A tryptophan, set in a helix just beyond a run of glycines, was the most distinctive residue of the binding site on the HigA family addiction module antitoxin from Paraburkholderia tropica. The binder was a nanobody of 124 residues. All structures and outcomes here were computed rather than measured, and real binding may differ.

Target sequence: MAITHPTARIMSIRTSPPLHPGEILREHVLPALGHSIATAADELSVSRSRLAHVIHERTTLSCEMAIRIEKWLRNIPGGGTADQWISLQTAFDLWRAREKGIIGVQRLPDSAFRFR

Starting nanobody: QVQLQESGGGLVQAGGSLRLSCAASGRTFSGLSMGWFRQAPGKEREFVAAVSGNGRSTYYADSVKGRFTISRDNAKNTVFLQMNSLKPEDTAVYYCAGWLFLFEDSIDSNNAYWGKGTQVTVSS

Here is the predicted structure of the unmutated complex.
């Protein structure tokens, strides 16, 4: 499959913090399609409850759901690949974890390295 | 499929104004984000302006801020670019684009609908 290079870059469209995939589904995808959660769930072959949990940011977007969304939106430019949807979830989760802070981790000392 | 048609291009003196229009037809999705890009000869296509599907968010390239205004008419699935205080460096083919969402804030032939372009020429 040929890799398509970006035609242009849109600087500064998105602000911090990173968007949760659920927000993108809720605020961009469903409104653009004119679909209810129930209709989208039927199209994705998942329960309404399962989709609602992702959309309302109660659960992470799983790899399986990402693949379902990729297939669902395949004929729509900008529908995204499963990799892109997962990357959004990862970016949000990392941002949130960094905001909470992680303490108590010992830095590996330089004397522990014997090779590279 | 969605088809985009630009209009309003032409020749204008430096300091003048033009208003570009882009009408969406075919199977249209209400609430697509839409925007304008331009390409001068020998250069890469560059971002000019964008407006969100609901019309509440607008974005501009630094080179056009304060001179260009993007707006949309959701009733007609039409987006406009008002270009004021035009400069010779604004000379380009202007393309309309529509998209669902841009991962990584980048756009290409595979993640957006594109118009065929309209020429804008600004003479000194």
């Amino acid at each position: 499959m040929a890799i398509t290079h970006p035609t242009a870059r849109i600087m500064s469209i998105r602000t911090s913090p990173p968007l949760h995939p659920g927000e993108i589904l809720r605020e961009h995808v469903l409104p653009a399609l004119g679909h209810s959660i129930a209709t989208a769930a039927d199209e994705l072959s998942v329960s309404r409850s399962r989709l609602a949990h992702v959309i309302h940011e109660r659960t992470t977007l799983s790899c399986e759901m990402a693949i379902r969304i990729e297939k669902w939106l395949r004929n729509i430019p900008g529908g995204g690949t499963a990799d892109q949807w997962i990357s959004l979830q990862t970016a949000f989760d990392l941002w949130r974890a960094r905001e909470k802070g992680i303490i108590g981790v010992q830095r590996l000392p330089d004397s522990a390295f014997r090779f590279r | 499929q969605v088809q985009l048609q630009e209009s309003g291009g032409g020749l204008v003196q430096a300091g003048g104004s033009l208003r570009l229009s882009c009408a969406a037809s075919g199977r249209t999705f209400s609430g697509l984000s839409m925007g304008w890009f331009r390409q001068a000869p020998g250069k890469e296509r560059e971002f000019v302006a964008a407006v969100s599907g609901n019309g509440r968010s607008t974005y501009y390239a630094d080179s056009v801020k304060g001179r260009f205004t993007i707006s949309r008419d959701n009733a007609k699935n039409t987006v406009f670019l008002q270009m004021n205080s035009l400069k010779p460096e604004d000379t380009a083919v202007y393309y309309c684009a529509g998209w669902l969402f841009l991962f990584e804030d980048s756009i290409d032939s595979n993640n957006a609908y594109w118009g065929k372009g309209t020429q804008v020429t600004v003479s000194s």

Numbering runs sequentially along each chain, with no antibody scheme. At the start, the nanobody's third binding loop, CDR3, supplied most of the interface: Leu100 lay against target Val29, Ile76 and Gly78, Phe101 against target Leu19, Ile24 and His28, and Phe103 against the patch around target Trp85. Each design was compared with the parent sequence, meaning the best one found up to that point.

## Design 1: Y59V and L102V

These replacements shortened Tyr59 in CDR2, which rested on target Ile13, and Leu102 in CDR3, which rested on target Ile10. Placed in the parent sequence, they left predicted binding about where it was and were not kept. Neither valine held a steady contact, suggesting that the two original contacts contributed little.

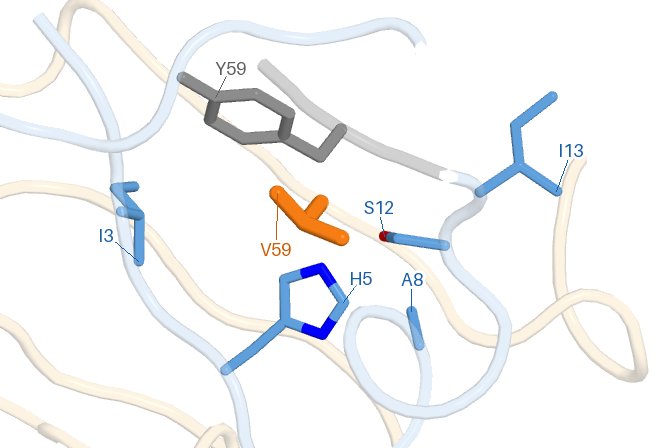
Y59V near target Ala8, Ser12 and Ile13, with the old side chain in gray, the new one in orange and target residues in blue. Throughout, dashed lines are the polar contacts of just the one model drawn; only those that persist from model to model count as bonds in the text.

## Design 2: F101P

Proline replaced CDR3's Phe101, whose ring met target Leu19, Ile24 and His28. Under F101P, predicted affinity fell sharply. The nanobody could no longer be placed with confidence. Proline removes both the aromatic ring and the backbone NH while restricting the loop's shape, any of which could have mattered.

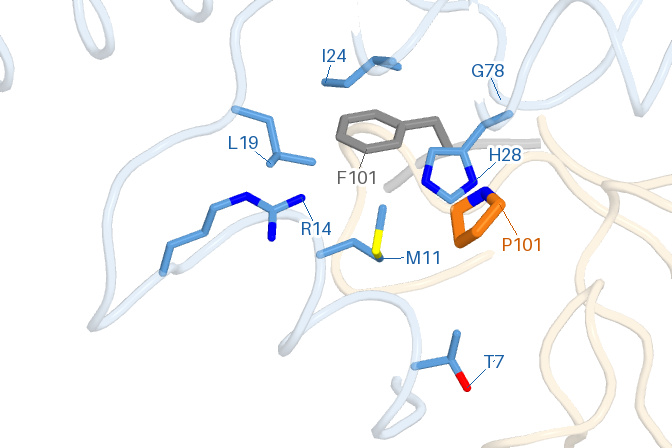
F101P with target Leu19, Ile24, His28 and Gly78.

## Design 3: F101Y

F101Y added a hydroxyl to the same ring beside target Leu19, Ile24 and His28. With tyrosine in place, the nanobody was predicted to bind more tightly, and this became the parent sequence. Tyr101 kept Ile24 and His28 but left Leu19. A ring with a polar tip may have suited this partly polar surface, though its contacts alone did not explain the gain.

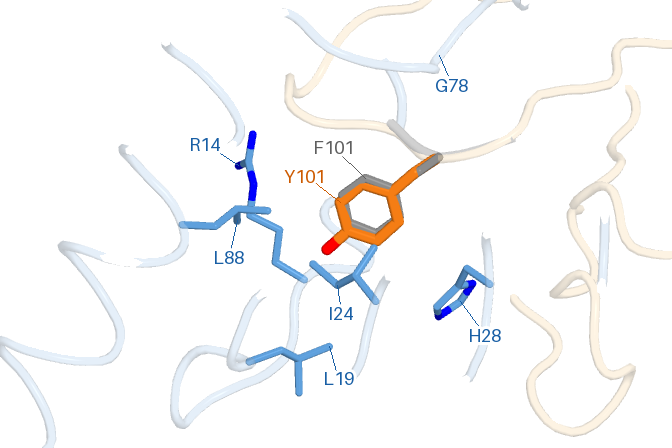
F101Y among target Arg14, Leu19, Ile24 and His28.

## Design 4: G31R and I107A

Gly31 in CDR1 grazed target Ala32, while Ile107 in CDR3 leaned on target Ala8 and shared a backbone hydrogen bond with it. G31R and I107A, introduced together, left modelled binding essentially unchanged, so the parent sequence stood.

In a shifted pose, Arg31 brushed target Pro31 and Ala32, and Ala107 only just reached target Arg9. Framework Arg45 lost target His5 and Ala8, while binder Ser30 gained a backbone hydrogen bond with target Ala32. The gains and losses may have cancelled.

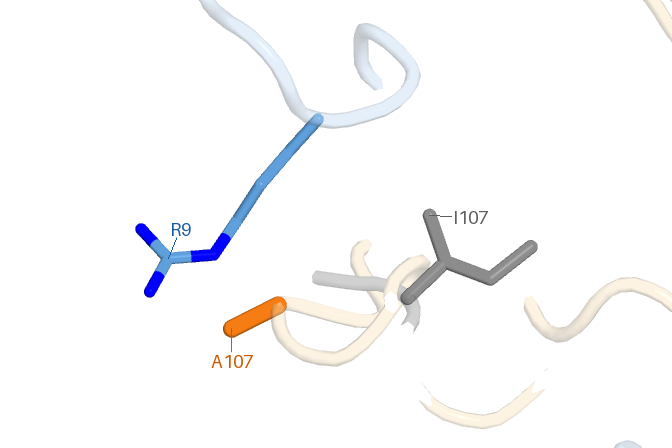
I107A beside target Arg9, with the old binder laid onto the new pose.

## Design 5: Y101F and I107L

Y101F took the hydroxyl off the ring at target Ile24 and His28, and I107L rebranched the side chain at target Ala8. Under this pair, computed affinity went down.

The nanobody moved, leaving Phe101 on target Ile13 and Ile24 and Leu107 faintly touching target Thr4. New contacts with target Ile10 and Met11 came alongside the loss of binder Arg45's hold on target His5 and Ala8. Undoing the favorable tyrosine probably contributed, although Leu107 could have shared the cost.

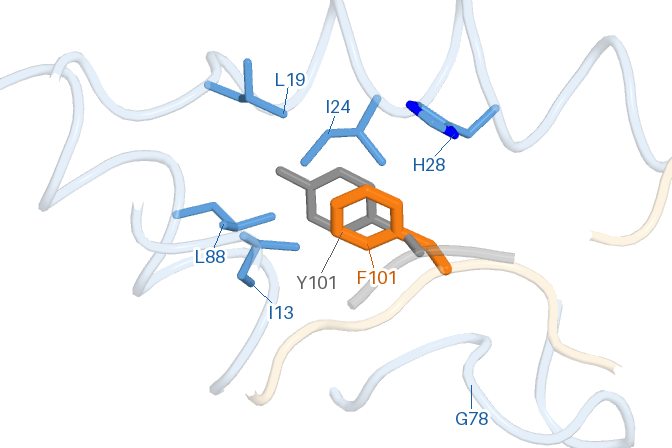
Y101F with target Ile13, Ile24 and His28.

## Design 6: R56N and F103S

Arg56 in CDR2 formed a salt bridge with target Glu27, and Phe103 in CDR3 nestled against target Gly80, Gln84, Trp85 and Leu88. Once R56N and F103S were made, the nanobody was expected to bind far more loosely.

Asn56 had no stable partner, Ser103 merely skimmed target Ile10 and Ile13, and binder Asp105 lost its backbone bond to target Ile10. Small, polar serine probably could not cover the Trp85 patch as a phenyl ring did, but that loss could not be separated from the loss of the salt bridge.

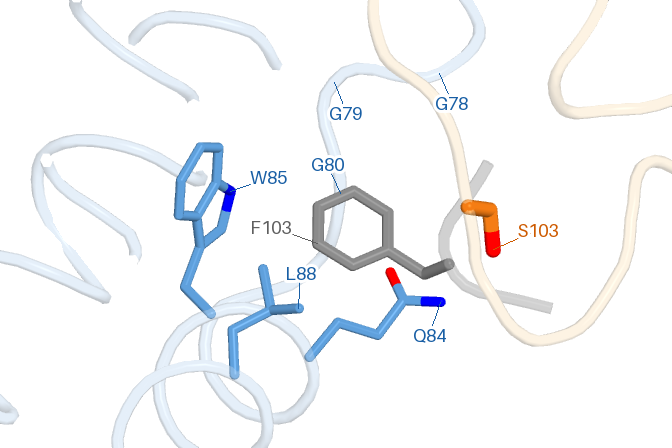
F103S with target Gly80, Gln84, Trp85 and Leu88.

## Design 7: L100F and D105S

In CDR3, Leu100 sat among target Val29, Leu73, Ile76 and Gly78, with a backbone hydrogen bond to target Pro77, and Asp105 made a similar bond to target Ile10. Put into the parent sequence, L100F and D105S shifted predicted binding very unfavorably. No reliable arrangement of the complex emerged. Phenylalanine may have been too bulky for the leucine's niche, or serine may have unsettled the loop.

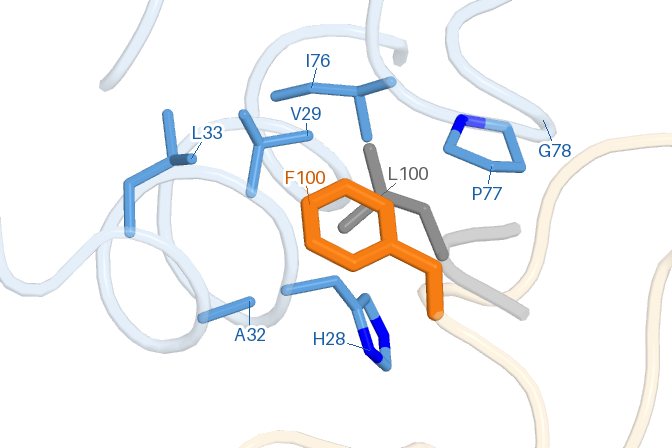
L100F among target Val29, Leu33, Ile76, Pro77 and Gly78.

## Design 8: S30G

S30G removed the side chain of Ser30, a CDR1 residue in light contact with target Pro31 and Ala32. Under this replacement, expected affinity held roughly steady, and the parent sequence was retained. Gly30 made a backbone hydrogen bond with target Ala32. Such a bond needs no side chain, which may be why glycine was tolerated.

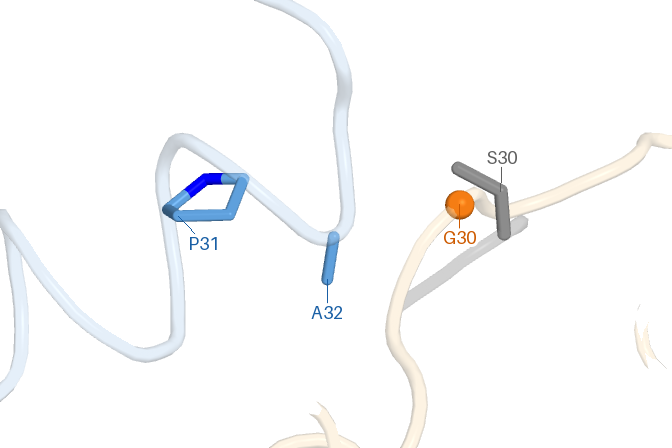
S30G beside target Pro31 and Ala32.

## Design 9: G31R and S33A

Both replacements fell in CDR1, where Gly31 grazed target Ala32 and Ser33 had no steady contact. Once they were adopted, the nanobody was predicted to bind more tightly, and both were carried forward.

Arg31 lightly touched target Glu27, Pro31 and Ala32, while Ala33 found no lasting partner. The pose changed: binder Trp99 gained target Pro77 and Gly78, and binder Leu100 gained target Leu33, as framework Phe37 and Arg45 released target Ala8 and His5, respectively. Better seating of CDR3 may have been the cause. G31R had made little difference alongside I107A, but neither replacement was tested alone, so the credit belonged to the pair.

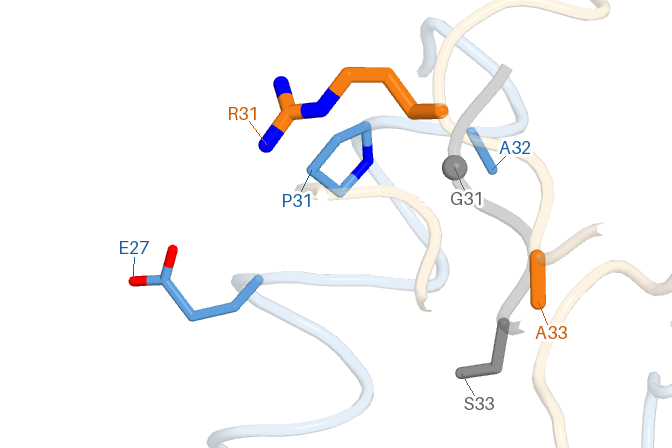
G31R and S33A with target Glu27, Pro31 and Ala32.

## Design 10: D108M

D108M put a hydrophobic chain in place of CDR3's Asp108, which had no persistent target contact. In the parent sequence, it turned modelled binding sharply for the worse. The nanobody's position became uncertain. Contacts did not explain this, though the aspartate may have supported the loop's own shape.

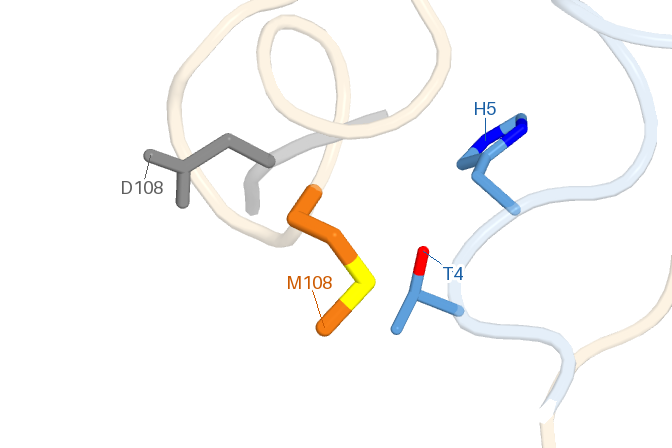
D108M near target Thr4 and His5.

## Design 11: T28S and D105E

Thr28 in CDR1 skimmed target Ala32 and Leu33, and Asp105 in CDR3 now formed a hydrogen bond to target Gln84. Under T28S and D105E, predicted affinity dropped.

In an altered pose, Ser28 brushed only Ala32, Glu105 formed a salt bridge with target Arg9, and binder Ser106 lost its own bond to Gln84. The longer acid may have traded two useful hydrogen bonds for a less valuable charge pair, although an effect of T28S could not be excluded.

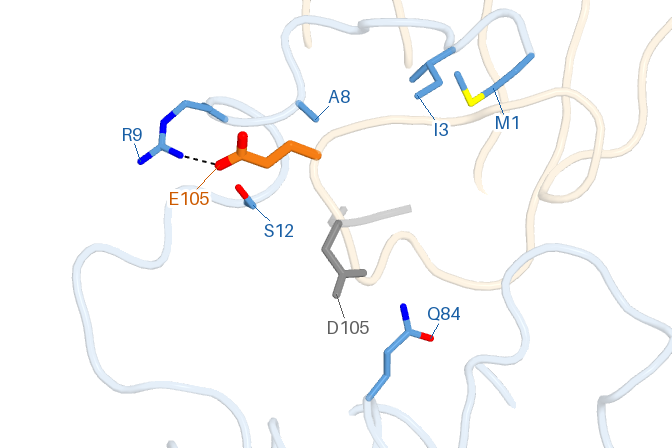
D105E with target Arg9, Ser12 and Gln84.

## Design 12: R27W and I107W

Tryptophan replaced both Arg27 in CDR1 and Ile107 in CDR3, neither of which steadily touched the target in this parent sequence. With both in place, the nanobody was computed to bind more loosely. Trp27 found no partner, Trp107 scarcely reached target His5, and binder Trp99 lost target Pro77 as the pose moved. The added bulk seemed to disturb the fit while offering little new packing.

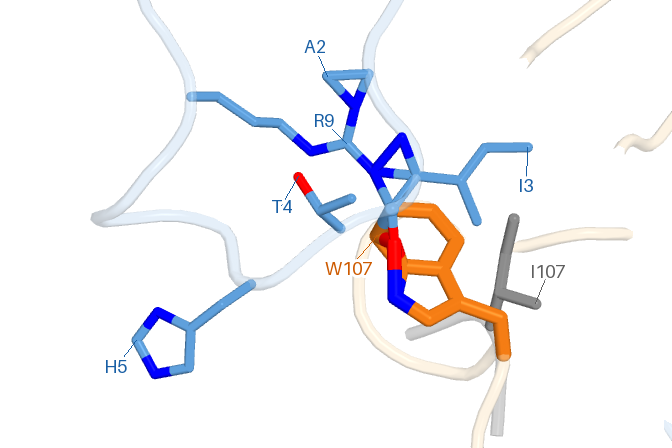
I107W near target Thr4, His5 and Arg9.

## Design 13: I107L

I107L alone exchanged Ile107, still without a steady target contact, for its isomer. Placed in the parent sequence, it left predicted binding much as it was and was not kept. The pose shifted, and Leu107 grazed target His5 and Ala8. This position apparently tolerated a modest aliphatic change, which pointed toward Y101F as the liability in design 5, albeit in a different background.

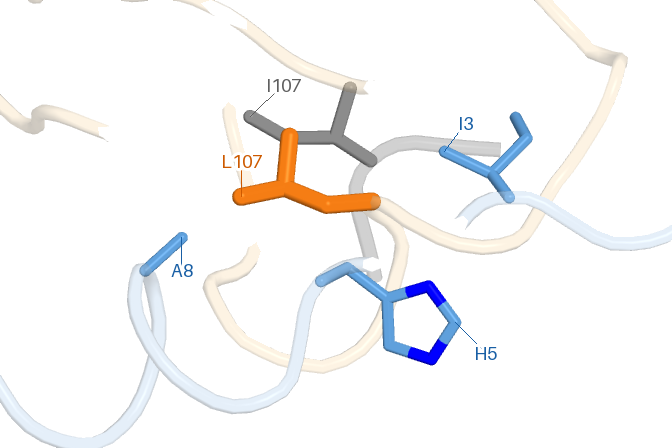
I107L beside target Ile3, His5 and Ala8.

## Design 14: Y101P and S106V

In CDR3, Tyr101 rested on target Ile24 and His28 and shared a backbone hydrogen bond with target Gly78, while Ser106 bonded to target Gln84. Under Y101P and S106V, expected affinity fell steeply. No trustworthy pose remained. Valine lacks serine's hydroxyl, but proline at 101 had already been very costly alone and probably sufficed here, having neither an aromatic ring nor a backbone NH.

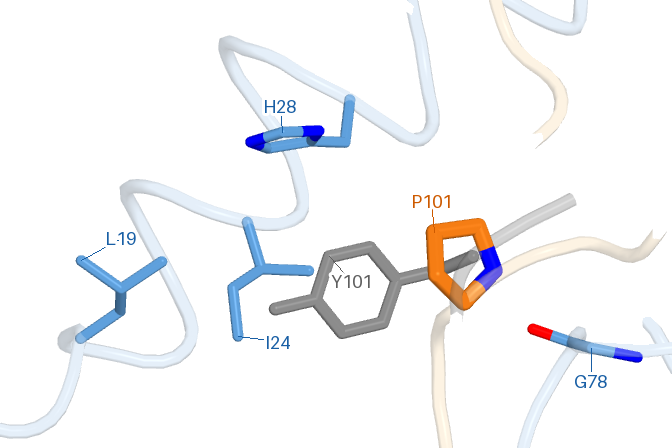
Y101P with target Leu19, Ile24, His28 and Gly78, the variant laid onto the earlier design's pose.

## Design 15: F29L and N111D

Phe29 in CDR1 had no stable contact by this stage, and Asn111 in CDR3 lay against target Pro77. Once F29L and N111D were adopted, the nanobody was predicted to bind more tightly, and this became the parent sequence.

With a change of pose, Leu29 settled on target Leu33 and Asp111 stayed on Pro77, while binder Trp99 lost that proline. The smaller, more flexible leucine may have fitted this hydrophobic edge better than a ring, but the new charge at 111 could also have contributed.

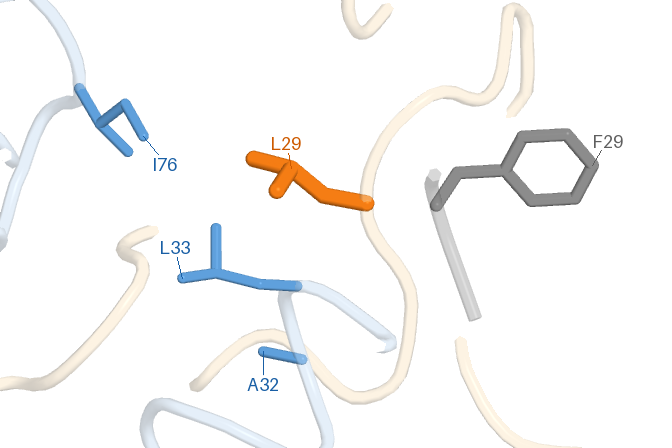
F29L with target Ala32, Leu33 and Ile76.

## Design 16: S106R and Y113R

Arginine replaced two CDR3 residues: Ser106, hydrogen-bonded to target Gln84, and Tyr113, lying on target Pro77. Brought into the parent sequence, the pair made computed binding far less favorable.

The nanobody shifted, and Arg106 exchanged Gln84 for glancing contacts with target Ile10 and Met11. Arg113 stayed on Pro77 and binder Tyr59 gained target Ile13, but binder Leu100 lost target Leu33. Long, charged chains were probably poor substitutes for a compact hydrogen-bonding group, for a ring against proline, or for both.

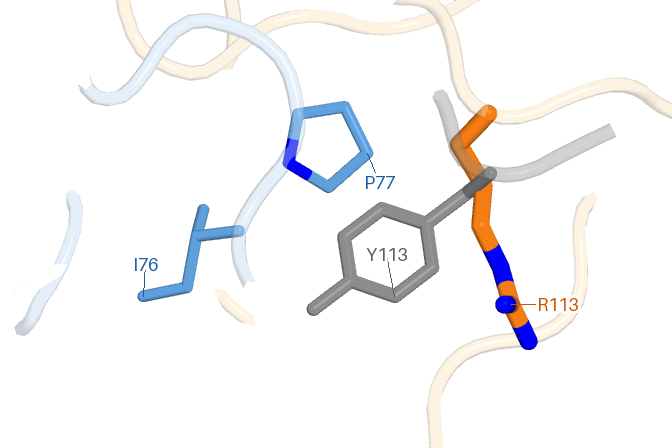
Y113R beside target Ile76 and Pro77.

## Design 17: L100Y and Y113M

CDR3's Leu100 was surrounded by target Val29, Leu33, Leu73, Ile76 and Gly78, and its backbone bonded to target Pro77, on which binder Tyr113 also rested. Under L100Y and Y113M, predicted affinity went far down. The complex could not be modelled with confidence. As in design 7, a ring at 100 may have crowded the niche, though both designs carried a second replacement.

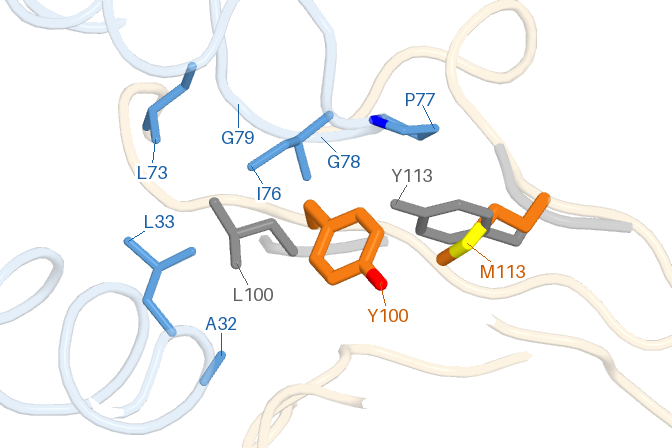
L100Y and Y113M with target Leu33, Leu73, Ile76 and Pro77, the variant laid onto the earlier design's pose.

## The resulting nanobody

Design 15 was the best overall, carrying F29L, G31R, S33A, F101Y and N111D. It was predicted to bind far better than the starting nanobody, with a confidently modelled interface.

Final sequence: QVQLQESGGGLVQAGGSLRLSCAASGRTLSRLAMGWFRQAPGKEREFVAAVSGNGRSTYYADSVKGRFTISRDNAKNTVFLQMNSLKPEDTAVYYCAGWLYLFEDSIDSNDAYWGKGTQVTVSS

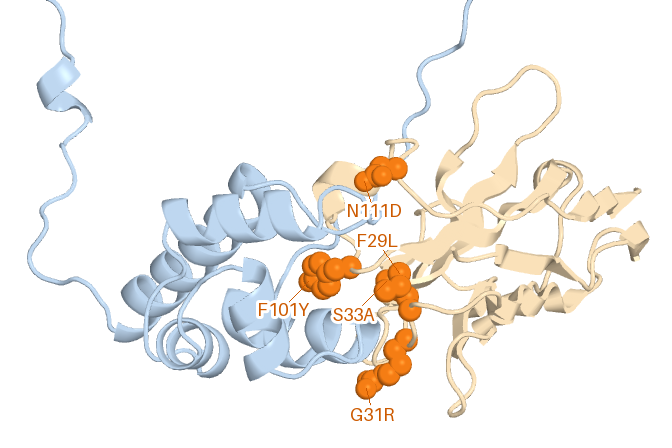
The whole final complex, with the target in pale blue, the binder in pale orange and side chains that differ from the start as orange spheres.

## What the predictions favored

The predictions favored an interface carried by three CDR3 residues: leucine at 100 in the aliphatic niche around target Val29, Leu33 and Ile76, tyrosine at 101 on target Ile24 and His28, and phenylalanine at 103 on target Trp85 and Leu88. Backbone hydrogen bonds tied the first two to target Pro77 and Gly78. Of these preferences, only the one at 101 was isolated by single replacements.

Around that core, they favored short polar residues, binder Asp105 and Ser106, facing target Gln84, with binder Asp111 and Tyr113 on target Pro77. In CDR1, they favored Leu29 on target Leu33 and the Arg31 and Ala33 pair. Binder positions 30, 59, 102 and 107 tolerated smaller or similar side chains.

The clearest things to avoid were proline at 101 and methionine at 108, even though Asp108 had no steady target contact. Paired replacements also argued against rings at 100, serine at 103 together with loss of Arg56, longer side chains at 105 or 106, tryptophans at 27 and 107, and removal of the ring at 113.